# Minibinder swaps against a Phytohabitans suffuscus CpXC protein

The target was the CpXC domain-containing protein from Phytohabitans suffuscus.

Target sequence: MTAEFGCTRCYGEDAAAALAHFRGGGFAHDHAIVRDSHFQVSLHHCTACGQRFVMIFTEFVAMSGDGGDPQYYDVVPVTADEAAQVRVKGGQVDKHYLEFLGSLGAGRRRLSSDWPGGGPGRHSWRVGTFHVVEGY

Starting binder: GRRIPVEARVKPDGSVEFLDAPDVKDPEILRLMEQILQRFYREGELRPGMLVPMQDAEGNQYFVFVDVERRHRSSSQ

Predicted starting complex, target first:
Amino acid sequence: MTAEFGCTRCYGEDAAAALAHFRGGGFAHDHAIVRDSHFQVSLHHCTACGQRFVMIFTEFVAMSGDGGDPQYYDVVPVTADEAAQVRVKGGQVDKHYLEFLGSLGAGRRRLSSDWPGGGPGRHSWRVGTFHVVEGY
Amino acid sequence: GRRIPVEARVKPDGSVEFLDAPDVKDPEILRLMEQILQRFYREGELRPGMLVPMQDAEGNQYFVFVDVERRHRSSSQ
Repeated sequence: MTAEFGCTRCYGEDAAAALAHFRGGGFAHDHAIVRDSHFQVSLHHCTACGQRFVMIFTEFVAMSGDGGDPQYYDVVPVTADEAAQVRVKGGQVDKHYLEFLGSLGAGRRRLSSDWPGGGPGRHSWRVGTFHVVEGY
Repeated sequence: GRRIPVEARVKPDGSVEFLDAPDVKDPEILRLMEQILQRFYREGELRPGMLVPMQDAEGNQYFVFVDVERRHRSSSQ
């Protein structure tokens, strides 16, 4: 159950609409924590309601070469305290940091945007702790 | 998805040695990995101890841990 985070624009039932809000300037960028071209962690907030989110991006190397590199985004609602922890712990990107990021999914849904290459993206709400893959 | 670990070493001449790949059964996958690692090495993209996440056409995900052998500049004899 996800009623305690966000608003109908940033956290409504339709994942594609929430993604469109995110991509369309409905989230303000607050901090870049990790800025690797293939692995990114950044903090944002919904401009309509102020709900904070962490965005986690990982790019894989495509072995086939034909469809472009697979890209995966996770946008997870966070409290102010969790956002501060995302910043502070991000001083060292290690196994513990990746586990911490994945733990933010516990008891809440996150926006998952999967672009496996060679086709349209798939967007869904997913619930629970997840594994964060560090890109290269 | 499936997560398949691989350990590889890239030598100074650019050759690739697979140190541990027990769950990779198809030698074509190893050849593709080798080609990618060699390209990254030539382009200066590899760091020692780097994780390179790769994905094949079937969606299998491989996590390639790379040891890069380089000569120490300050230790040259």

All structures and binding effects described here came from computation rather than measurement.

Mutant 1. Binder glutamine 61, a strand residue lying against target Phe60, was changed to methionine. The short version: likely worse binding. No reliable complex emerged, so there were no new contacts to inspect. The position may have needed a polar tip, which methionine lacks.

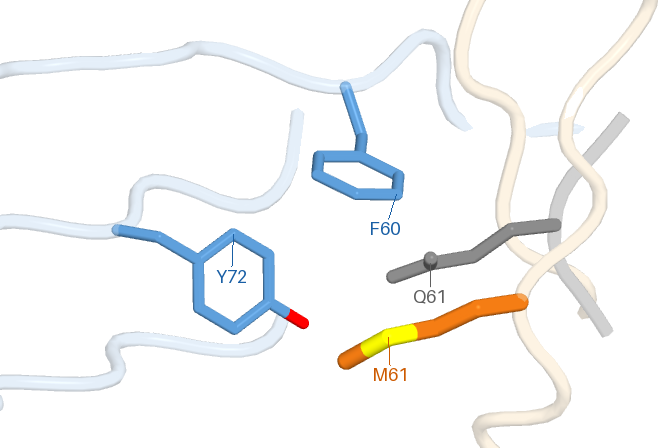
Glutamine 61 to methionine near target Phe60 and Tyr72, with the old side chain gray, the new one orange and target residues blue. Throughout, dashed lines are the polar contacts of just the one model drawn; the text goes by what most predictions agree on, which may be fewer bonds.

Mutant 2. Binder tyrosine 62, on the same strand and touching target Met63, became serine. One would expect this mutant to bind more weakly than the working design, still the starting sequence. Its placement was uncertain. Serine was probably too small to replace a ring against the greasy methionine.

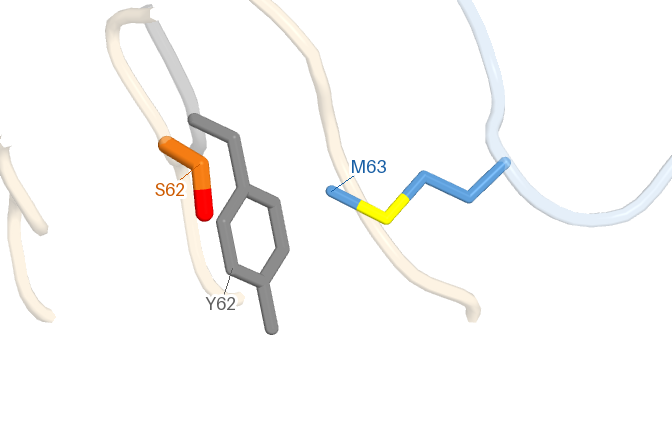
Tyrosine 62 to serine, with target Met63.

Mutant 3. The binder swaps were phenylalanine 40 to aspartate and alanine 57 to isoleucine. Helical Phe40 had rested on target Val61 and Tyr136, while loop Ala57 grazed target Ser64. With both made, predicted affinity slipped. Asp40 hydrogen-bonded to target Tyr136 but left Val61, and Ile57 found no lasting partner. Lost hydrophobic cover was a plausible cause, though neither swap was tested alone.

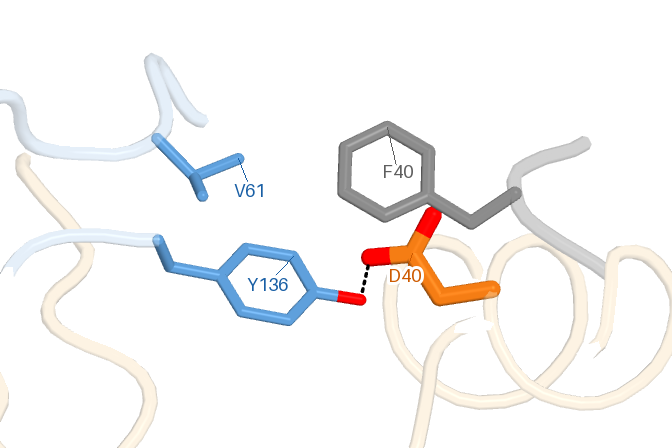
Phenylalanine 40 to aspartate, with target Val61 and Tyr136.

Mutant 4. Binder aspartate 56, a strand residue against target Met63, became methionine. In short, binding was likely much worse. The mutant had no dependable docked position, so contacts could not explain the loss. The short polar side chain may have helped shape the adjoining loop.

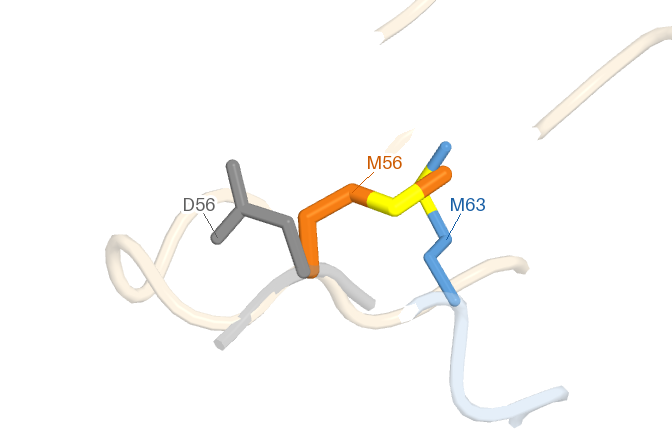
Aspartate 56 to methionine, overlaid on the earlier pose, with target Met63.

Mutant 5. Binder glutamine 61, beside target Phe60, was changed to glutamate. One would expect far weaker binding than with the working design. No convincing complex was found. Since the two side chains are similar in shape, the likely problem was a negative charge next to the aromatic ring.

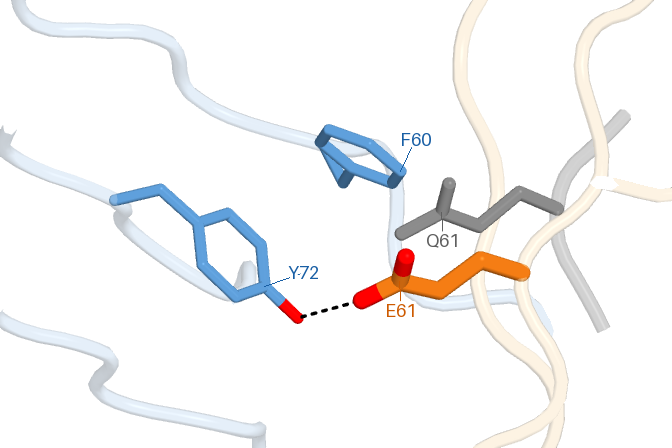
Glutamine 61 to glutamate, with target Phe60 and Tyr72.

Mutant 6. The binder swaps were leucine 32 to isoleucine and phenylalanine 63 to leucine. Helical Leu32 had touched target Met63, and strand Phe63 had touched target Phe60 and Val133. Predicted affinity climbed, and this became the working design. Ile32 stayed on Met63, Leu63 kept only Val133, and binder Arg3 gained a hydrogen bond to the backbone of target His131. The fit may have eased, but neither swap could be credited separately.

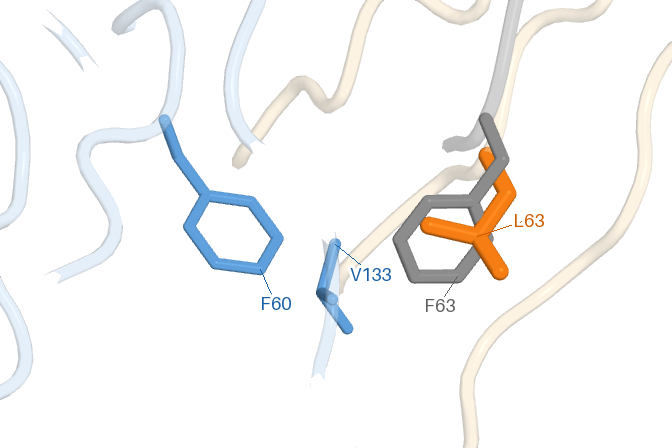
Phenylalanine 63 to leucine, with target Phe60 and Val133.

Mutant 7. This binder combined methionine 33 to serine, arginine 39 to lysine, methionine 54 to asparagine and glutamine 55 to asparagine. Both methionines had touched target Met63, while Arg39 had no regular partner. Gln55 had lain on target Phe60 and Pro70, hydrogen-bonded to Tyr72, and paired backbones with Val61 and Met63. The short version: likely much worse binding. The complex could not be placed reliably. Removing hydrophobic cover from Met63 and shortening Gln55 could both have contributed.

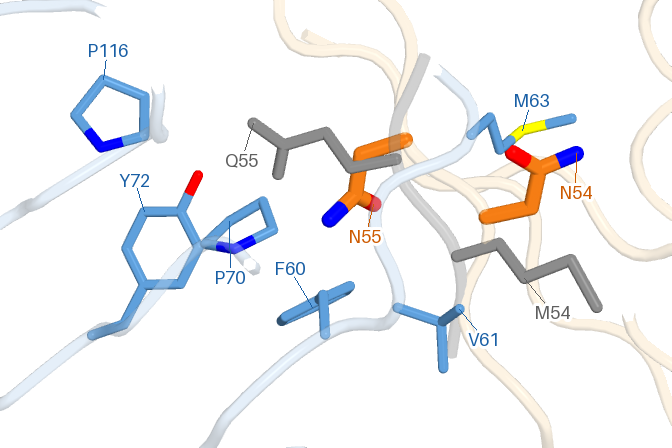
Glutamine 55 and methionine 54 to asparagine, overlaid on the earlier pose, with target Phe60, Val61, Met63, Pro70 and Tyr72.

Mutant 8. Binder tyrosine 62, against target Met63, became phenylalanine. One would expect about the same affinity as the working design, which was retained. Phe62 still touched Met63, although binder Gln61 lost a hydrogen bond it had been making to target Tyr72. Taken with the serine mutant, this suggested that the ring mattered more than the hydroxyl.

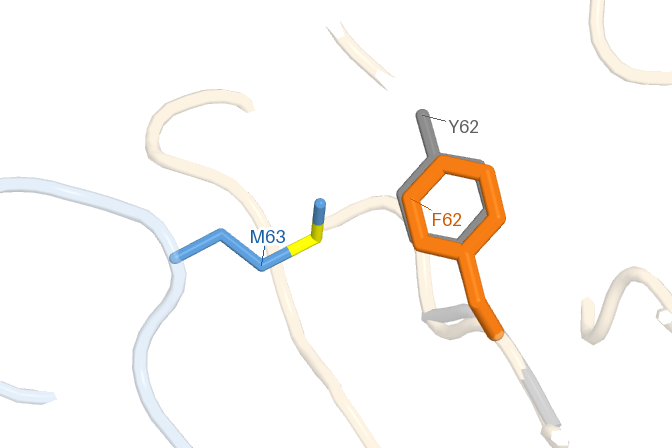
Tyrosine 62 to phenylalanine, with target Met63.

Mutant 9. The binder swaps were isoleucine 32 to tyrosine and proline 53 to threonine. Ile32 had touched target Met63. Strand Pro53 had sat on target Phe60, Val133 and Tyr136, with a backbone hydrogen bond to Val61. Predicted affinity fell sharply. Tyr32 still reached Met63, Thr53 traded Tyr136 for Gly135, and binder Gln55 left target Phe60. These modest changes did not explain so large a drop, though proline's rigidity may have mattered.

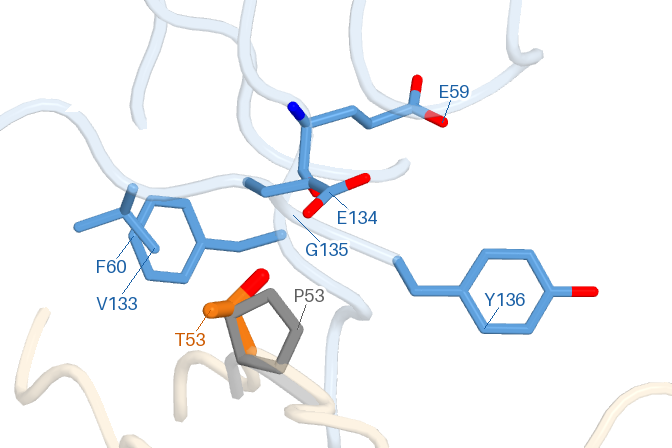
Proline 53 to threonine, with target Glu59, Phe60 and Val133 through Tyr136.

Mutant 10. This binder carried methionine 33 to isoleucine, isoleucine 36 to leucine, leucine 51 to asparagine and leucine 63 to asparagine. On the helix, Met33 had touched target Met63, and Ile36 both Val61 and Met63. On the strands, Leu51 had brushed target Val133, Glu134 and Tyr136, and Leu63 had rested on Val133. In short, binding was likely far worse. Ile33 and Asn63 made no sustained contact, while Leu36 and Asn51 only skimmed the target. Hydrophobic packing seemed to loosen in several places at once.

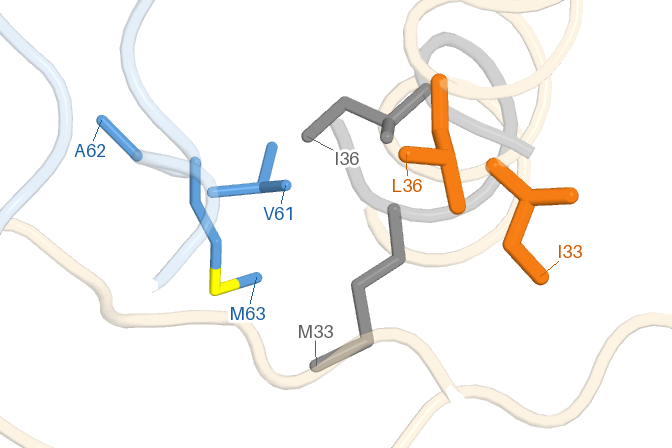
Isoleucine 36 to leucine and methionine 33 to isoleucine, with target Val61, Ala62 and Met63.

Mutant 11. The binder swaps were arginine 2 to asparagine, methionine 33 to isoleucine, glutamine 61 to arginine and leucine 63 to phenylalanine. Arg2 had no steady partner, Met33 had touched target Met63, and Leu63 target Val133. Gln61 had lain on target Phe60 and hydrogen-bonded to Tyr72. One would expect tighter binding, and this became the working design. Asn2 stayed free, Ile33 met Met63, and Phe63 met Phe60. Arg61 lay against both target rings and kept the hydrogen bond. The binder shifted, moving its Phe40 and Met50 from target Tyr136 to His38 and Asp36 respectively, and its Arg47 formed a salt bridge with that aspartate. Arginine's flat, positive tip suits aromatic neighbors, but its share of the gain was not isolated.

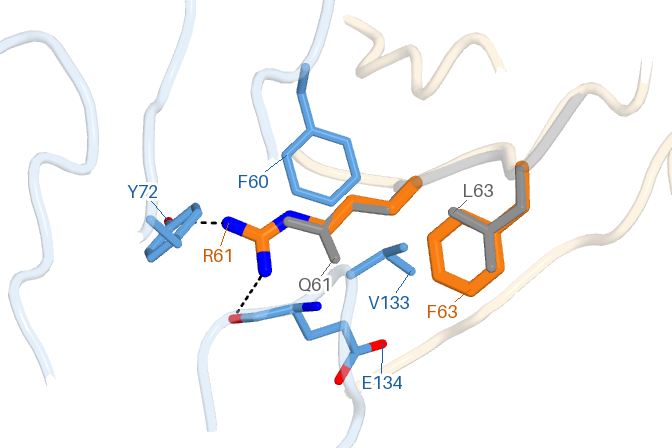
Glutamine 61 to arginine and leucine 63 to phenylalanine, with the old binder overlaid on the new pose, near target Phe60, Tyr72, Val133 and Glu134.

Mutant 12. Four binder strand swaps were combined: methionine 50 to valine, leucine 51 to proline, arginine 61 to threonine and phenylalanine 63 to tyrosine. Met50 had touched target Asp36, and Leu51 target Phe39, Val93 and Leu98. Arg61 had engaged target Phe60 and Tyr72, and Phe63 had shared Phe60. Predicted affinity slipped. The binder moved again: Val50 met target Tyr136, Pro51 only grazed it, Thr61 kept just Phe60, and Tyr63 turned to Val133. Losing the leucine's hydrophobic patch and the Tyr72 hydrogen bond may both have hurt.

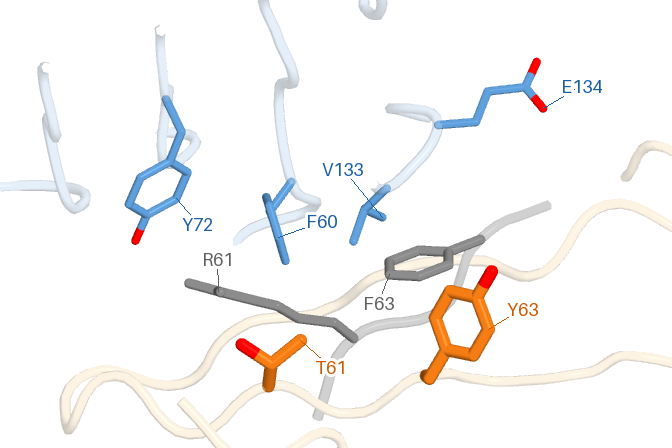
Arginine 61 to threonine and phenylalanine 63 to tyrosine, with target Phe60, Tyr72, Val133 and Glu134.

Mutant 13. This binder combined isoleucine 36 to tyrosine, arginine 47 to glutamate, proline 53 to tyrosine and phenylalanine 65 to histidine. Ile36 had covered target Val61 and Met63, and loop Arg47 had bonded to target Asp36 and the Arg35 backbone. Pro53 had nestled against target His38 and Thr58 through Phe60, and strand Phe65 against target Val93 through Lys95 and Leu98. The short version: likely much worse binding. No trustworthy pose resulted. Crowding by the tyrosines, charge repulsion from Asp36 and a more polar ring at 65 were all possible causes.

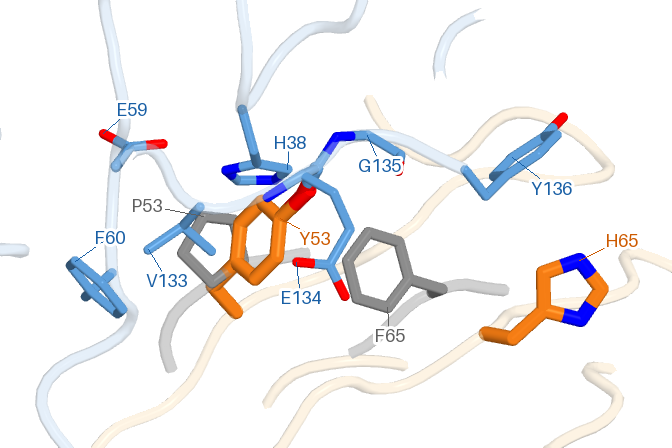
Proline 53 to tyrosine and phenylalanine 65 to histidine, with target His38, Glu59, Phe60 and Val133 through Tyr136.

Mutant 14. Binder valine 52, a strand residue just within reach of target His38 and Val61, became leucine. One would expect this mutant to bind more tightly, and it became the working design. Leu52 settled against both, probably because its extra carbon filled a gap. Binder Leu51 gained a backbone hydrogen bond to target Asp36, while binder Arg47 lost its salt bridge there.

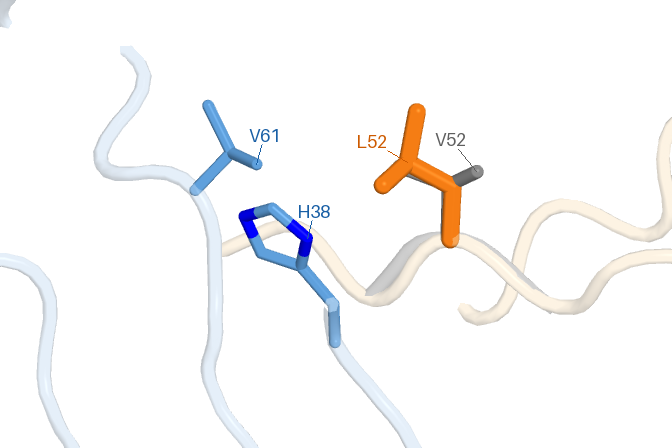
Valine 52 to leucine, with target His38 and Val61.

Mutant 15. The binder swaps were isoleucine 32 to leucine and phenylalanine 63 to leucine. Ile32 had touched target Met63, and Phe63 target Phe60, Leu98 and Val132. Predicted affinity was roughly preserved, and the working design stayed. Leu32 remained on Met63, Leu63 merely brushed Leu98, and the binder's Arg47 salt bridge returned. Both positions appeared to tolerate hydrophobic alternatives, though opposing effects could have canceled.

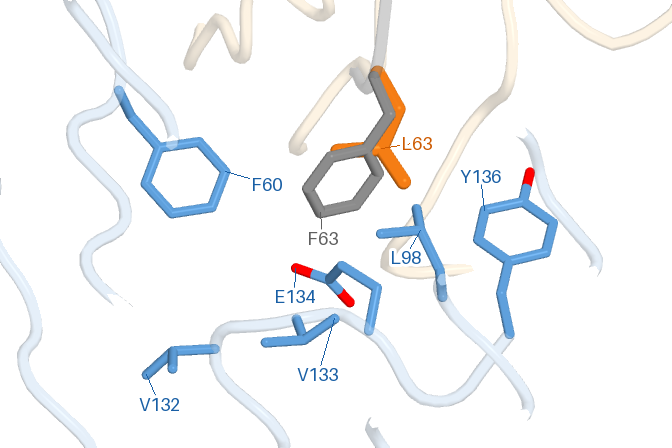
Phenylalanine 63 to leucine, with target Phe60, Leu98, Val132, Val133, Glu134 and Tyr136.

Mutant 16. Binder isoleucine 36, on the helix over target Val61 and Met63, became serine. In short, binding was likely worse. Ser36 held no lasting contact, and binder Leu52 and Leu51 lost target Val61 and Val93 respectively. A small polar residue probably left this hydrophobic patch underfilled, even though the binder's Arg47 salt bridge reappeared.

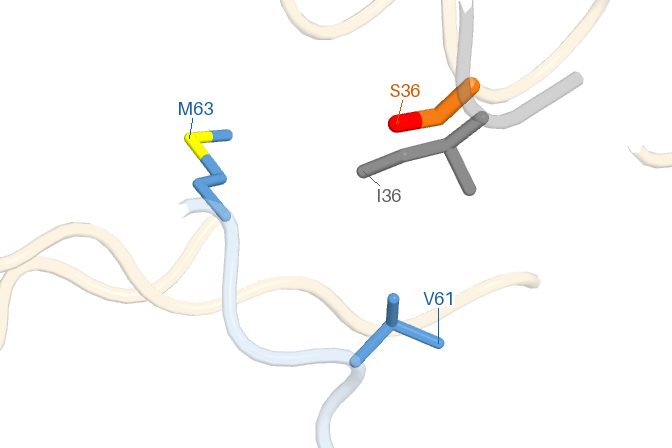
Isoleucine 36 to serine, with target Val61 and Met63.

The best design overall was mutant 14, with a confidently modelled interface and far better predicted binding than the start. It carried arginine 2 to asparagine, leucine 32 to isoleucine, methionine 33 to isoleucine, valine 52 to leucine and glutamine 61 to arginine.

Final binder: GNRIPVEARVKPDGSVEFLDAPDVKDPEILRIIEQILQRFYREGELRPGMLLPMQDAEGNRYFVFVDVERRHRSSSQ

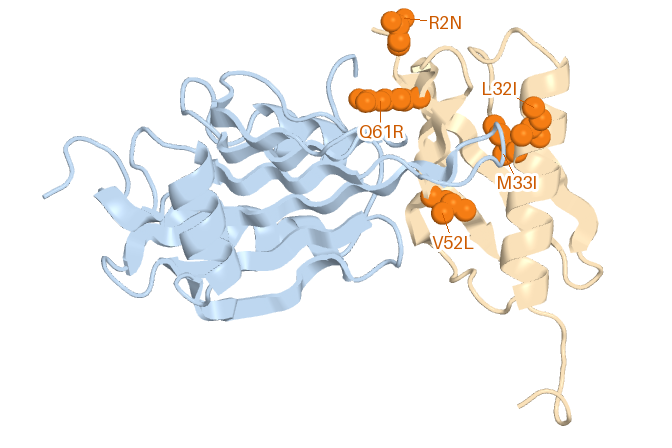
The whole final complex, with the target pale blue, the binder pale orange and side chains that differ from the start as orange spheres.

The predictions favored a binder that paired its backbone with target Val61 and Met63, through Pro53 and Gln55, and surrounded that stretch with hydrophobic side chains. Binder Ile29, Ile32, Ile33, Ile36, Met54 and an aromatic ring at 62 enclosed target Met63, with Asp56 alongside. Binder Phe40 and Leu52 covered target His38 and Val61, while binder Leu51, Phe63 and Phe65 gathered around target Leu98. Beside target Phe60 and Tyr72, the favored designs had a long hydrogen-bond donor at binder position 61, glutamine or arginine.

The predictions argued against serine at binder position 36 or 62, methionine at 56, and methionine or glutamate at 61. Replacing binder Pro53 or putting polar residues in place of its other hydrophobic contacts also fared poorly, though only in combined swaps. Regaining the salt bridge to target Asp36 did not appear to make up for lost packing.